# Nanobody variants against a bacterial methyltransferase

The target is a bacterial methylated-DNA--[protein]-cysteine S-methyltransferase.

Target sequence: MDSNKPFNQQCYDLLRQIPKGKVVTYADIAHRLGGKAYQAVGNAMANNPDVIIVPCHRVVNSNGAIGKYALGTEKKITLLQEEGVELDTDKGKVLNLDKQRHTFL

Starting nanobody, numbered sequentially along the chain: QWQLVESGGGLVQAGGSLRLSCTASGFTIRNLYAGWYRQTAGNEREWVAFITPKGLALYADSVKGRFTISRDNAKNTVYLQMNSLKPEDTAVYYCAAIDLSEQDVSWGQGTPVTVSS

The predicted pose of the binder on its target:
Amino acid sequence: MDSNKPFNQQCYDLLRQIPKGKVVTYADIAHRLGGKAYQAVGNAMANNPDVIIVPCHRVVNSNGAIGKYALGTEKKITLLQEEGVELDTDKGKVLNLDKQRHTFL
Amino acid sequence: QWQLVESGGGLVQAGGSLRLSCTASGFTIRNLYAGWYRQTAGNEREWVAFITPKGLALYADSVKGRFTISRDNAKNTVYLQMNSLKPEDTAVYYCAAIDLSEQDVSWGQGTPVTVSS
């Protein structure tokens, strides 16, 4: 981690590590950056200037809930499903979150 | 050898329409995300639209309702239909193809679009 980068850029660099078919949580990102800045991570996701290439759609809540997305929750669901993430679409949650969760190195 | 080639740009009056095409050669776009960016002098490229392999279209707010992205996998081509054009749509438009694993992004050389008032 390059602590001299802006906070949002540090978030986006972590997002680029998340492979297709995997998710992380907002807390995973906050903790990887050495803090509990959950709201700041949420703001970074909302302000992502480069959707898809920086895959903010792969960030979900700690309880597995899919959460908000800049282009709408329905599109987030469709993107995740197309990428092979197993979802309970009726409940808006990732199935077996830990099984589909990426661990930052 | 492997490249994206954009075409269909030009000069058009405000309120007019253009259709941009982007054809891949040397590789297949069928399983890739494809999209369009645009850039004005001195600014960063801004995303305009994306389309997934299964046809889900995503649009920037500034173009939503006016632009339509589509793909023709048989022709290895992505299109951007641009309607109700405004002077602020003036830019160089770049096609992008994105590996689903996010290992690589391929860019076209760009096609200029000028919208006069």
């Amino acid at each position: 981690m390059d602590s001299n980068k802006p906070f949002n850029q540090q978030c986006y660099d972590l997002l680029r590590q998340i492979p297709k078919g995997k998710v992380v949580t907002y807390a995973d990102i906050a903790h990887r950056l050495g803090g509990k800045a959950y709201q700041a991570v949420g703001n970074a996701m909302a302000n992502n200037p480069d959707v898809i290439i920086v895959p903010c759609h792969r960030v979900v809540n700690s309880n597995g809930a899919i959460g908000k997305y800049a282009l709408g929750t329905e599109k987030k669901i469709t993107l995740l499903q197309e990428e092979g993430v197993e979802l309970d679409t009726d409940k808006g949650k990732v199935l077996n979150l830990d099984k589909q969760r990426h661990t930052f190195l | 050898q492997w490249q994206l080639v954009e075409s269909g740009g030009g000069l058009v009056q405000a309120g007019g329409s253009l259709r941009l095409s982007c054809t891949a050669s040397g590789f297949t776009i069928r399983n890739l995300y494809a999209g369009w960016y645009r850039q004005t002098a001195g600014n960063e490229r801004e995303w305009v639209a994306f389309i997934t392999p299964k046809g889900l279209a995503l649009y920037a707010d500034s173009v939503k309702g006016r632009f339509t992205i589509s793909r023709d996998n048989a022709k290895n081509t992505v299109y951007l239909q641009m309607n109700s054009l405004k002077p602020e749509d003036t830019a160089v438009y770049y096609c992008a193809a994105i590996d689903l694993s996010e290992q690589d992004v391929s860019w076209g050389q760009g096609t200029p679009v000028t919208v006069s008032s």

Every structure and binding outcome here is a computational prediction, not a measurement.

## K54→Y and L58→R

Problem: In the binder's CDR2, K54 touches target E82 and hydrogen-bonds to it through the backbone, while L58 nestles against target I52, L71, K75 and L79. What do K54→Y and L58→R do?

Solution: They are predicted to destabilize the complex greatly, and no reliable pose emerges. Arginine may suit that largely hydrophobic patch poorly, though either change could be responsible.

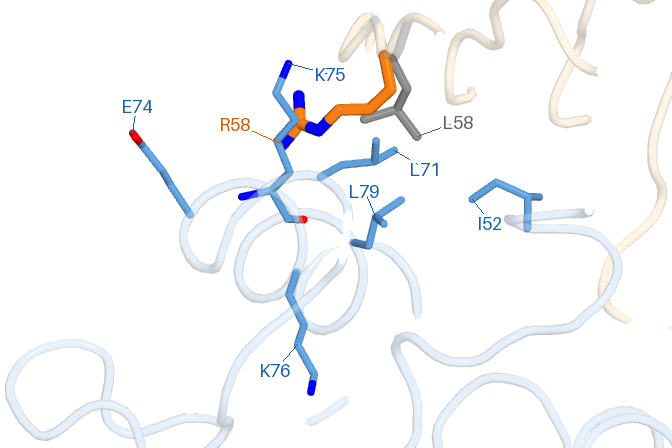
L58→R overlaid on the parent's pose, with the old side chain gray, the new one orange and target residues, including I52, L71, K75 and L79, blue. Dashes in these pictures mark polar contacts in a single prediction; some don't hold up in repeat predictions, and the text doesn't count them.

## A34→L

Problem: A34 in CDR1 makes no lasting target contact. Does A34→L matter?

Solution: It is predicted to be harmless but no better, so the parent stays. Leucine also fails to engage the target.

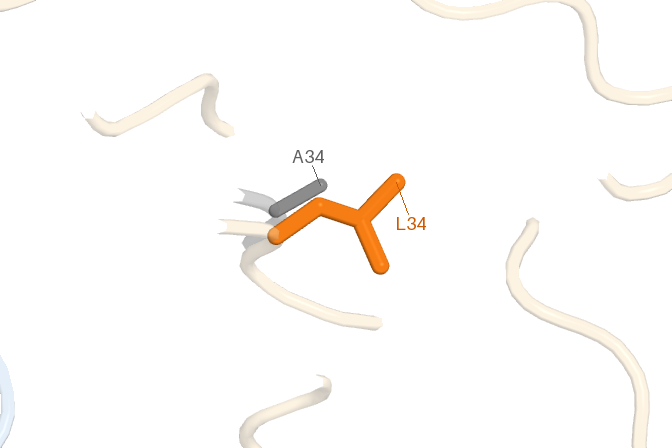
A34→L, with no target residue near enough to draw.

## L100→H

Problem: L100 in CDR3 only grazes target R58. How does L100→H fare?

Solution: It is expected to help greatly, and this candidate becomes the parent. Histidine hydrogen-bonds to the backbone of target I52 and rests against target P55 and R58. Its polar ring probably supplies an anchor that leucine cannot.

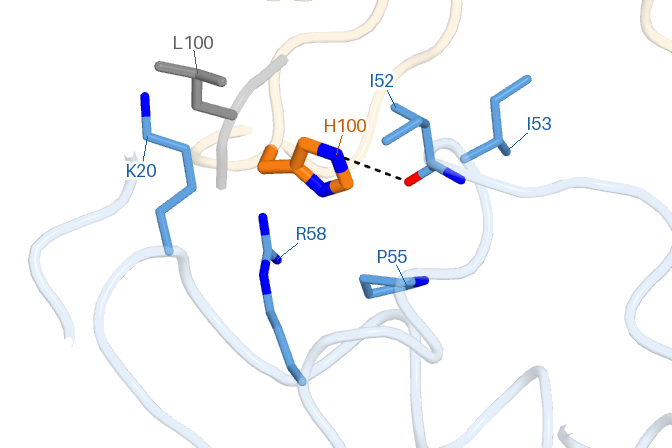
L100→H near target I52, P55 and R58, with the earlier binder overlaid on the candidate's pose.

## L56→V and I98→W

Problem: L56 in CDR2 lies against target T78 and L79, and I98 in CDR3 against target I53. What follows from L56→V with I98→W?

Solution: The pair is predicted to be very harmful, leaving the binder's placement uncertain. Valine may fall short of the target helix, or tryptophan may crowd target I53.

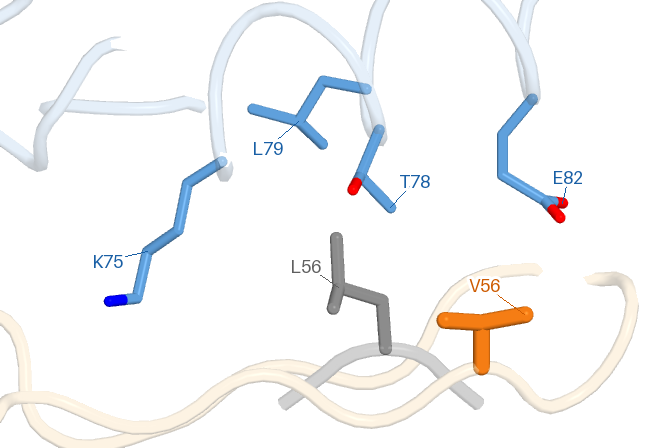
L56→V beside target K75, T78, L79 and E82.

## T52→S and I98→V

Problem: T52 in CDR2 touches and hydrogen-bonds to target E82, while binder I98 meets target I53. What about T52→S with I98→V?

Solution: Together they are predicted to stabilize the complex, and both are kept. Serine retains the hydrogen bond without the packing, and valine still reaches target I53. Smaller side chains may let neighbours settle: binder Y33 gains target L79 and binder F50 gains target V51, although other contacts lapse.

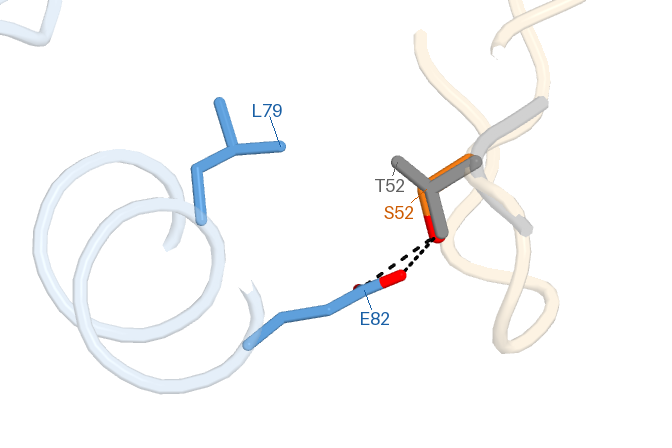
T52→S beside target L79 and E82.

## F50→V and L56→F

Problem: In CDR2, F50 covers target V51, I52 and I53, and L56 touches target T78 and L79. How do F50→V and L56→F compare with the parent?

Solution: They are expected to hurt. Binder F56 adds target K75, but binder V50 retains only target I52, and hydrogen bonds to target D50 and K75 disappear. Poorer coverage of the target loop may outweigh the added contact.

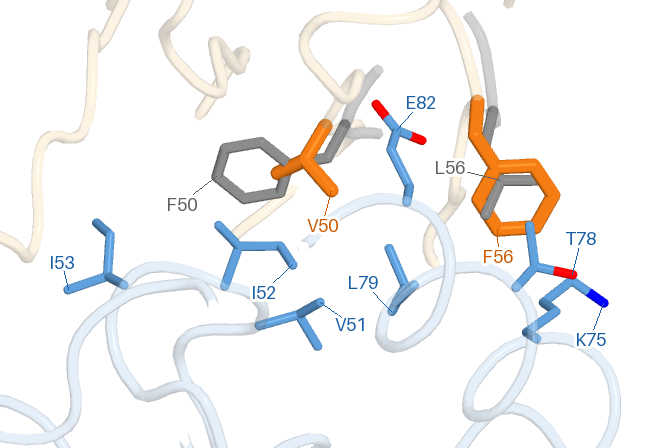
F50→V and L56→F with target V51, I52, I53, K75, T78 and L79.

## F50→S and L58→G

Problem: Binder F50 spans target V51 to I53, and binder L58 now contacts target I52, L71 and K75. What happens with F50→S and L58→G?

Solution: This candidate is predicted to destabilize the complex severely. Serine reaches only target I52, and glycine merely brushes target L71 and K75. Removing both hydrophobic side chains probably hollows out the interface.

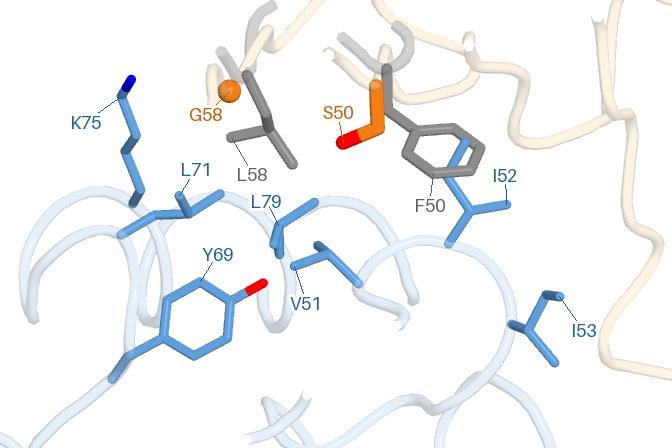
F50→S and L58→G with target V51, I52, I53, L71 and K75.

## S101→D and D104→H

Problem: Neither S101 nor D104 in CDR3 touches the target consistently. What comes of S101→D with D104→H?

Solution: The pair is predicted to be helpful and joins the parent. Aspartate skims target P19 and K20, while histidine makes no steady contact. Attraction to the lysine is possible, but these contacts do not explain the gain.

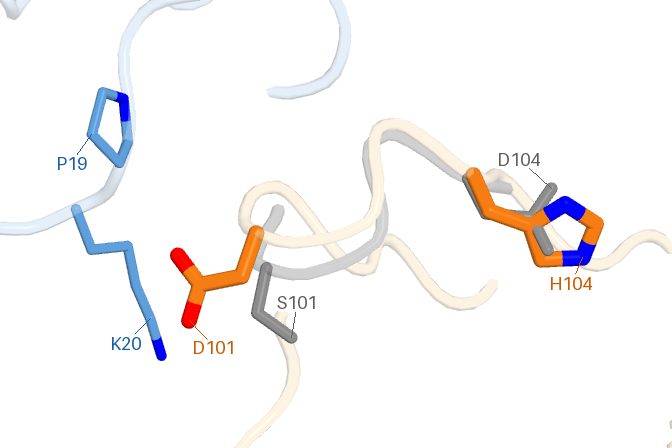
S101→D and D104→H with target P19 and K20.

## H100→L

Problem: Binder H100 touches target I52 and R58, hydrogen-bonding to the former's backbone and to the latter. What does the reversal H100→L do?

Solution: It is expected to hurt badly, so histidine stays. Leucine touches both residues but bonds to neither, and a new salt bridge from binder D101 to target K20 does not compensate. This again suggests that the position needs hydrogen bonds.

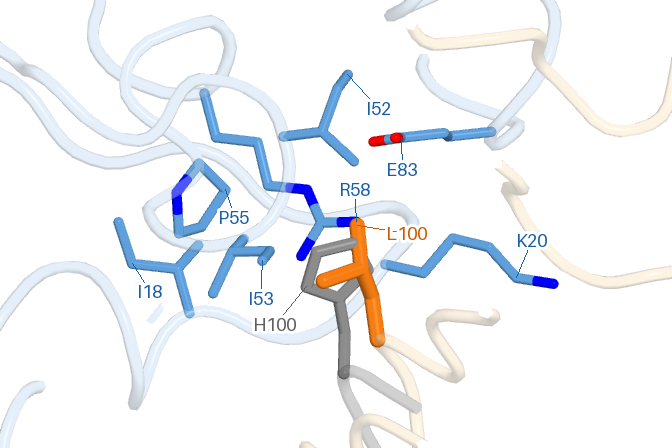
H100→L among target K20, I52, P55 and R58.

## L58→W

Problem: Binder L58 sits against target I52, L71 and K75. How does L58→W fare?

Solution: The change is predicted to be very harmful. Tryptophan gains target L79 but loses target I52, and binder F50 loses target V51. Shape therefore seems to matter here as well as hydrophobicity.

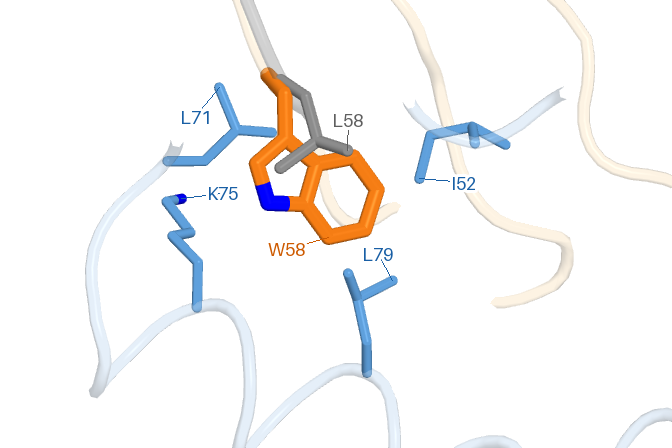
L58→W among target I52, L71, K75 and L79.

## Q103→E

Problem: Q103 in CDR3 leans on target R16. What is the effect of Q103→E?

Solution: It is predicted to be neutral and is not kept. Glutamate still touches the arginine, but despite their opposite charges no salt bridge appears.

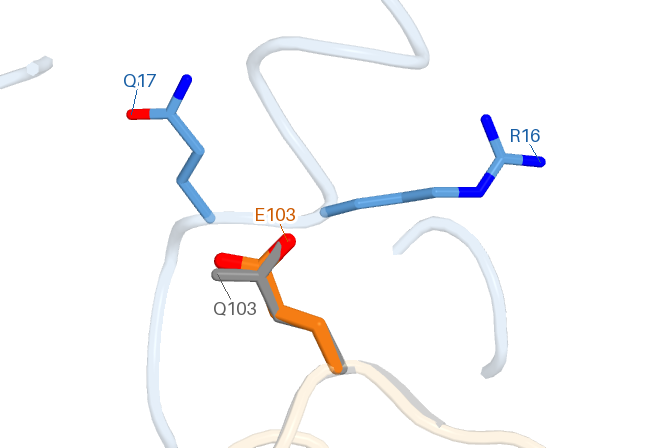
Q103→E beside target R16 and Q17.

## K54→D and V98→L

Problem: Binder K54 contacts target E82, and binder V98 contacts target I53. What do K54→D and V98→L bring?

Solution: They are predicted to destabilize the complex strongly, with no dependable pose. Aspartate may repel target E82, or leucine may fit poorly against target I53; this candidate cannot separate the two.

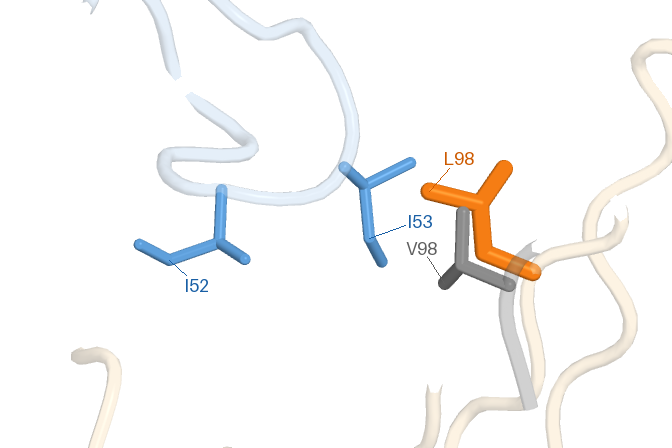
V98→L beside target I52 and I53.

## A57→D and L58→N

Problem: In CDR2, the backbone of A57 hydrogen-bonds to target K75, and L58 meets target I52, L71 and K75. What about A57→D with L58→N?

Solution: These changes are expected to hurt greatly. The backbone bond survives, but asparagine misses target I52, and binder Y37 loses its bond to target D50. A polar residue on the hydrophobic patch is a plausible cause, though aspartate may contribute.

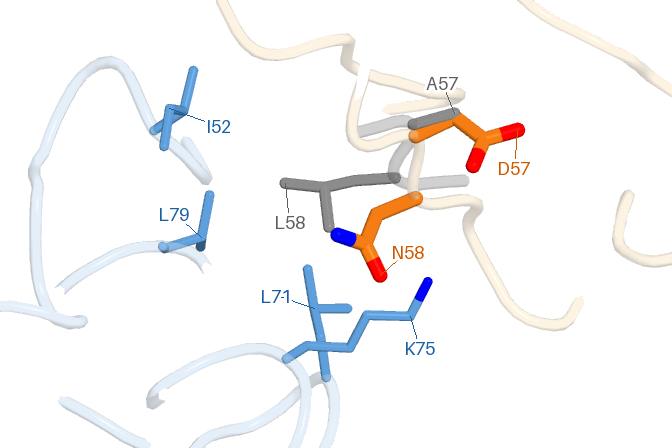
A57→D and L58→N with target I52, L71, K75 and L79.

## F50→S

Problem: Binder F50 lies across target V51, I52 and I53. What does F50→S do alone?

Solution: It is predicted to be harmful. Serine keeps only target I52, and hydrogen bonds to target D50 and K75 give way to others. The broad ring probably seats this loop better than a small side chain can.

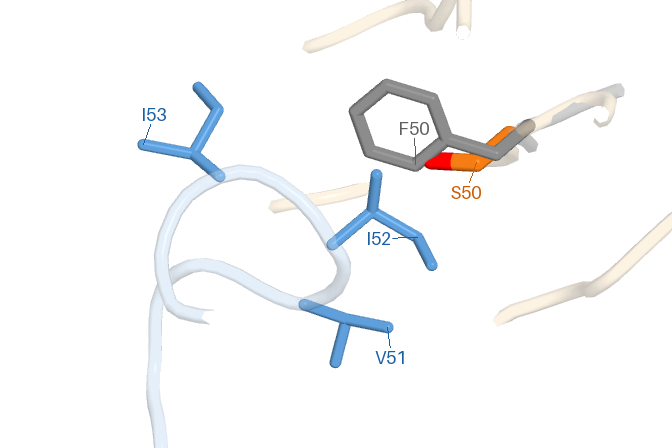
F50→S beside target V51, I52 and I53.

## V105→Y

Problem: V105 in CDR3 touches target I53. How does V105→Y compare?

Solution: Tyrosine is predicted to destabilize the complex greatly. It keeps target I53 and reaches target R16, hydrogen-bonding to its backbone, but binder F50 loses target V51 and binder H100 loses packing against target I52. Its bulk may shift the binder off these central contacts.

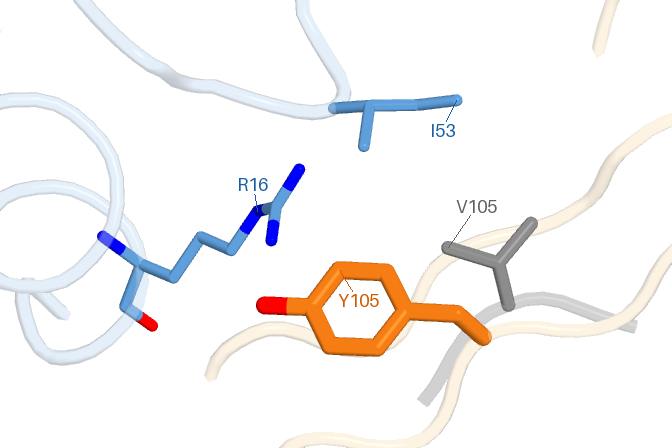
V105→Y beside target R16 and I53.

## K54→R

Problem: Binder K54 rests against target E82 and bonds to it through the backbone. Does K54→R make a difference?

Solution: It is expected neither to help nor to hurt, and lysine stays. Arginine makes the same contacts, probably because it too is long and positively charged.

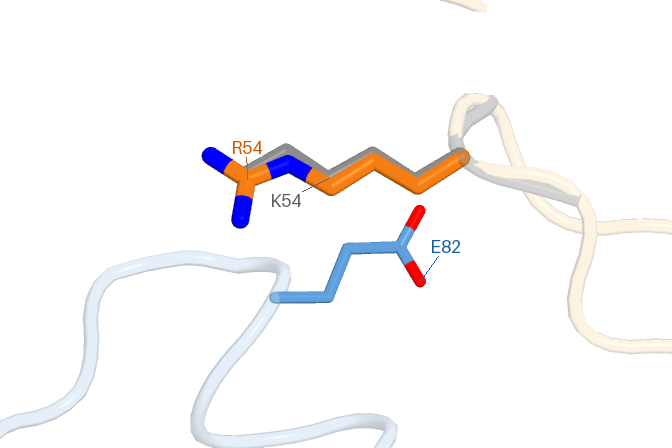
K54→R beside target E82.

## Y33→M and Q103→L

Problem: Y33 in CDR1 touches target I52 and L79 and hydrogen-bonds to target E83, while binder Q103 meets target R16. What follows from Y33→M with Q103→L?

Solution: The combination is predicted to be harmful. Methionine retains only target I52, and leucine loses steady contact. A new salt bridge between binder E102 and target R58 apparently cannot offset the losses, and neither change can be blamed alone.

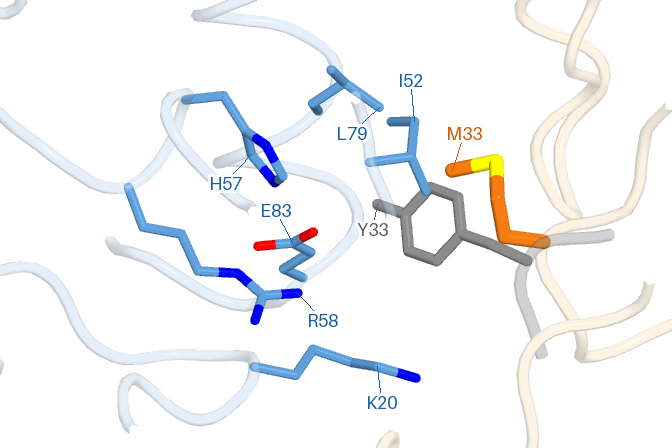
Y33→M among target I52, L79 and E83.

## The overall design

The best candidate carries T52→S, I98→V, L100→H, S101→D and D104→H, which together are predicted to stabilize the complex greatly relative to the start.

Final sequence: QWQLVESGGGLVQAGGSLRLSCTASGFTIRNLYAGWYRQTAGNEREWVAFISPKGLALYADSVKGRFTISRDNAKNTVYLQMNSLKPEDTAVYYCAAVDHDEQHVSWGQGTPVTVSS

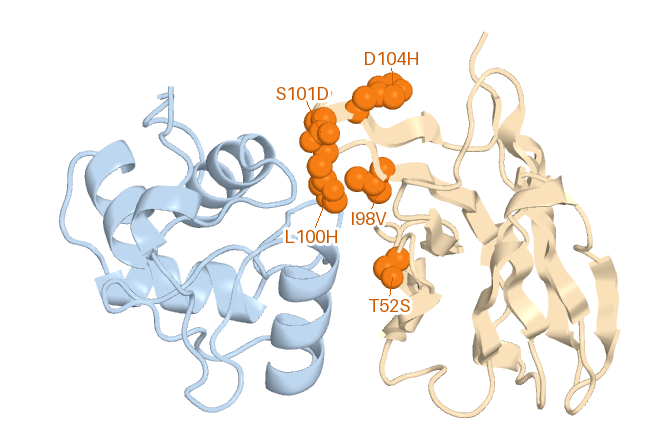
The whole final complex, with the target pale blue, the binder pale orange and side chains that differ from the start as orange spheres.

## What does this target want from a binder?

The predictions favor close hydrophobic cover of the target's V51–I53 loop and nearby L71. In the binder, that means an aromatic ring at 50, leucine at 58 and compact valines at 98 and 105, supported by framework Y37, W47 and W107.

Around this core, they favor hydrogen bonds, most clearly from binder H100 to target R58 and the backbone of target I52. Binder Y33 bonds to target E83, while binder S52 and K54 hold target E82, with arginine serving equally well at 54.

They disfavor shrinking binder F50, returning binder H100 to leucine, and placing large aromatics at binder 58 or 105. Charged, polar or tiny replacements for binder L58, and leucine or tryptophan at 98, also look unfavorable, although these appear only in paired changes.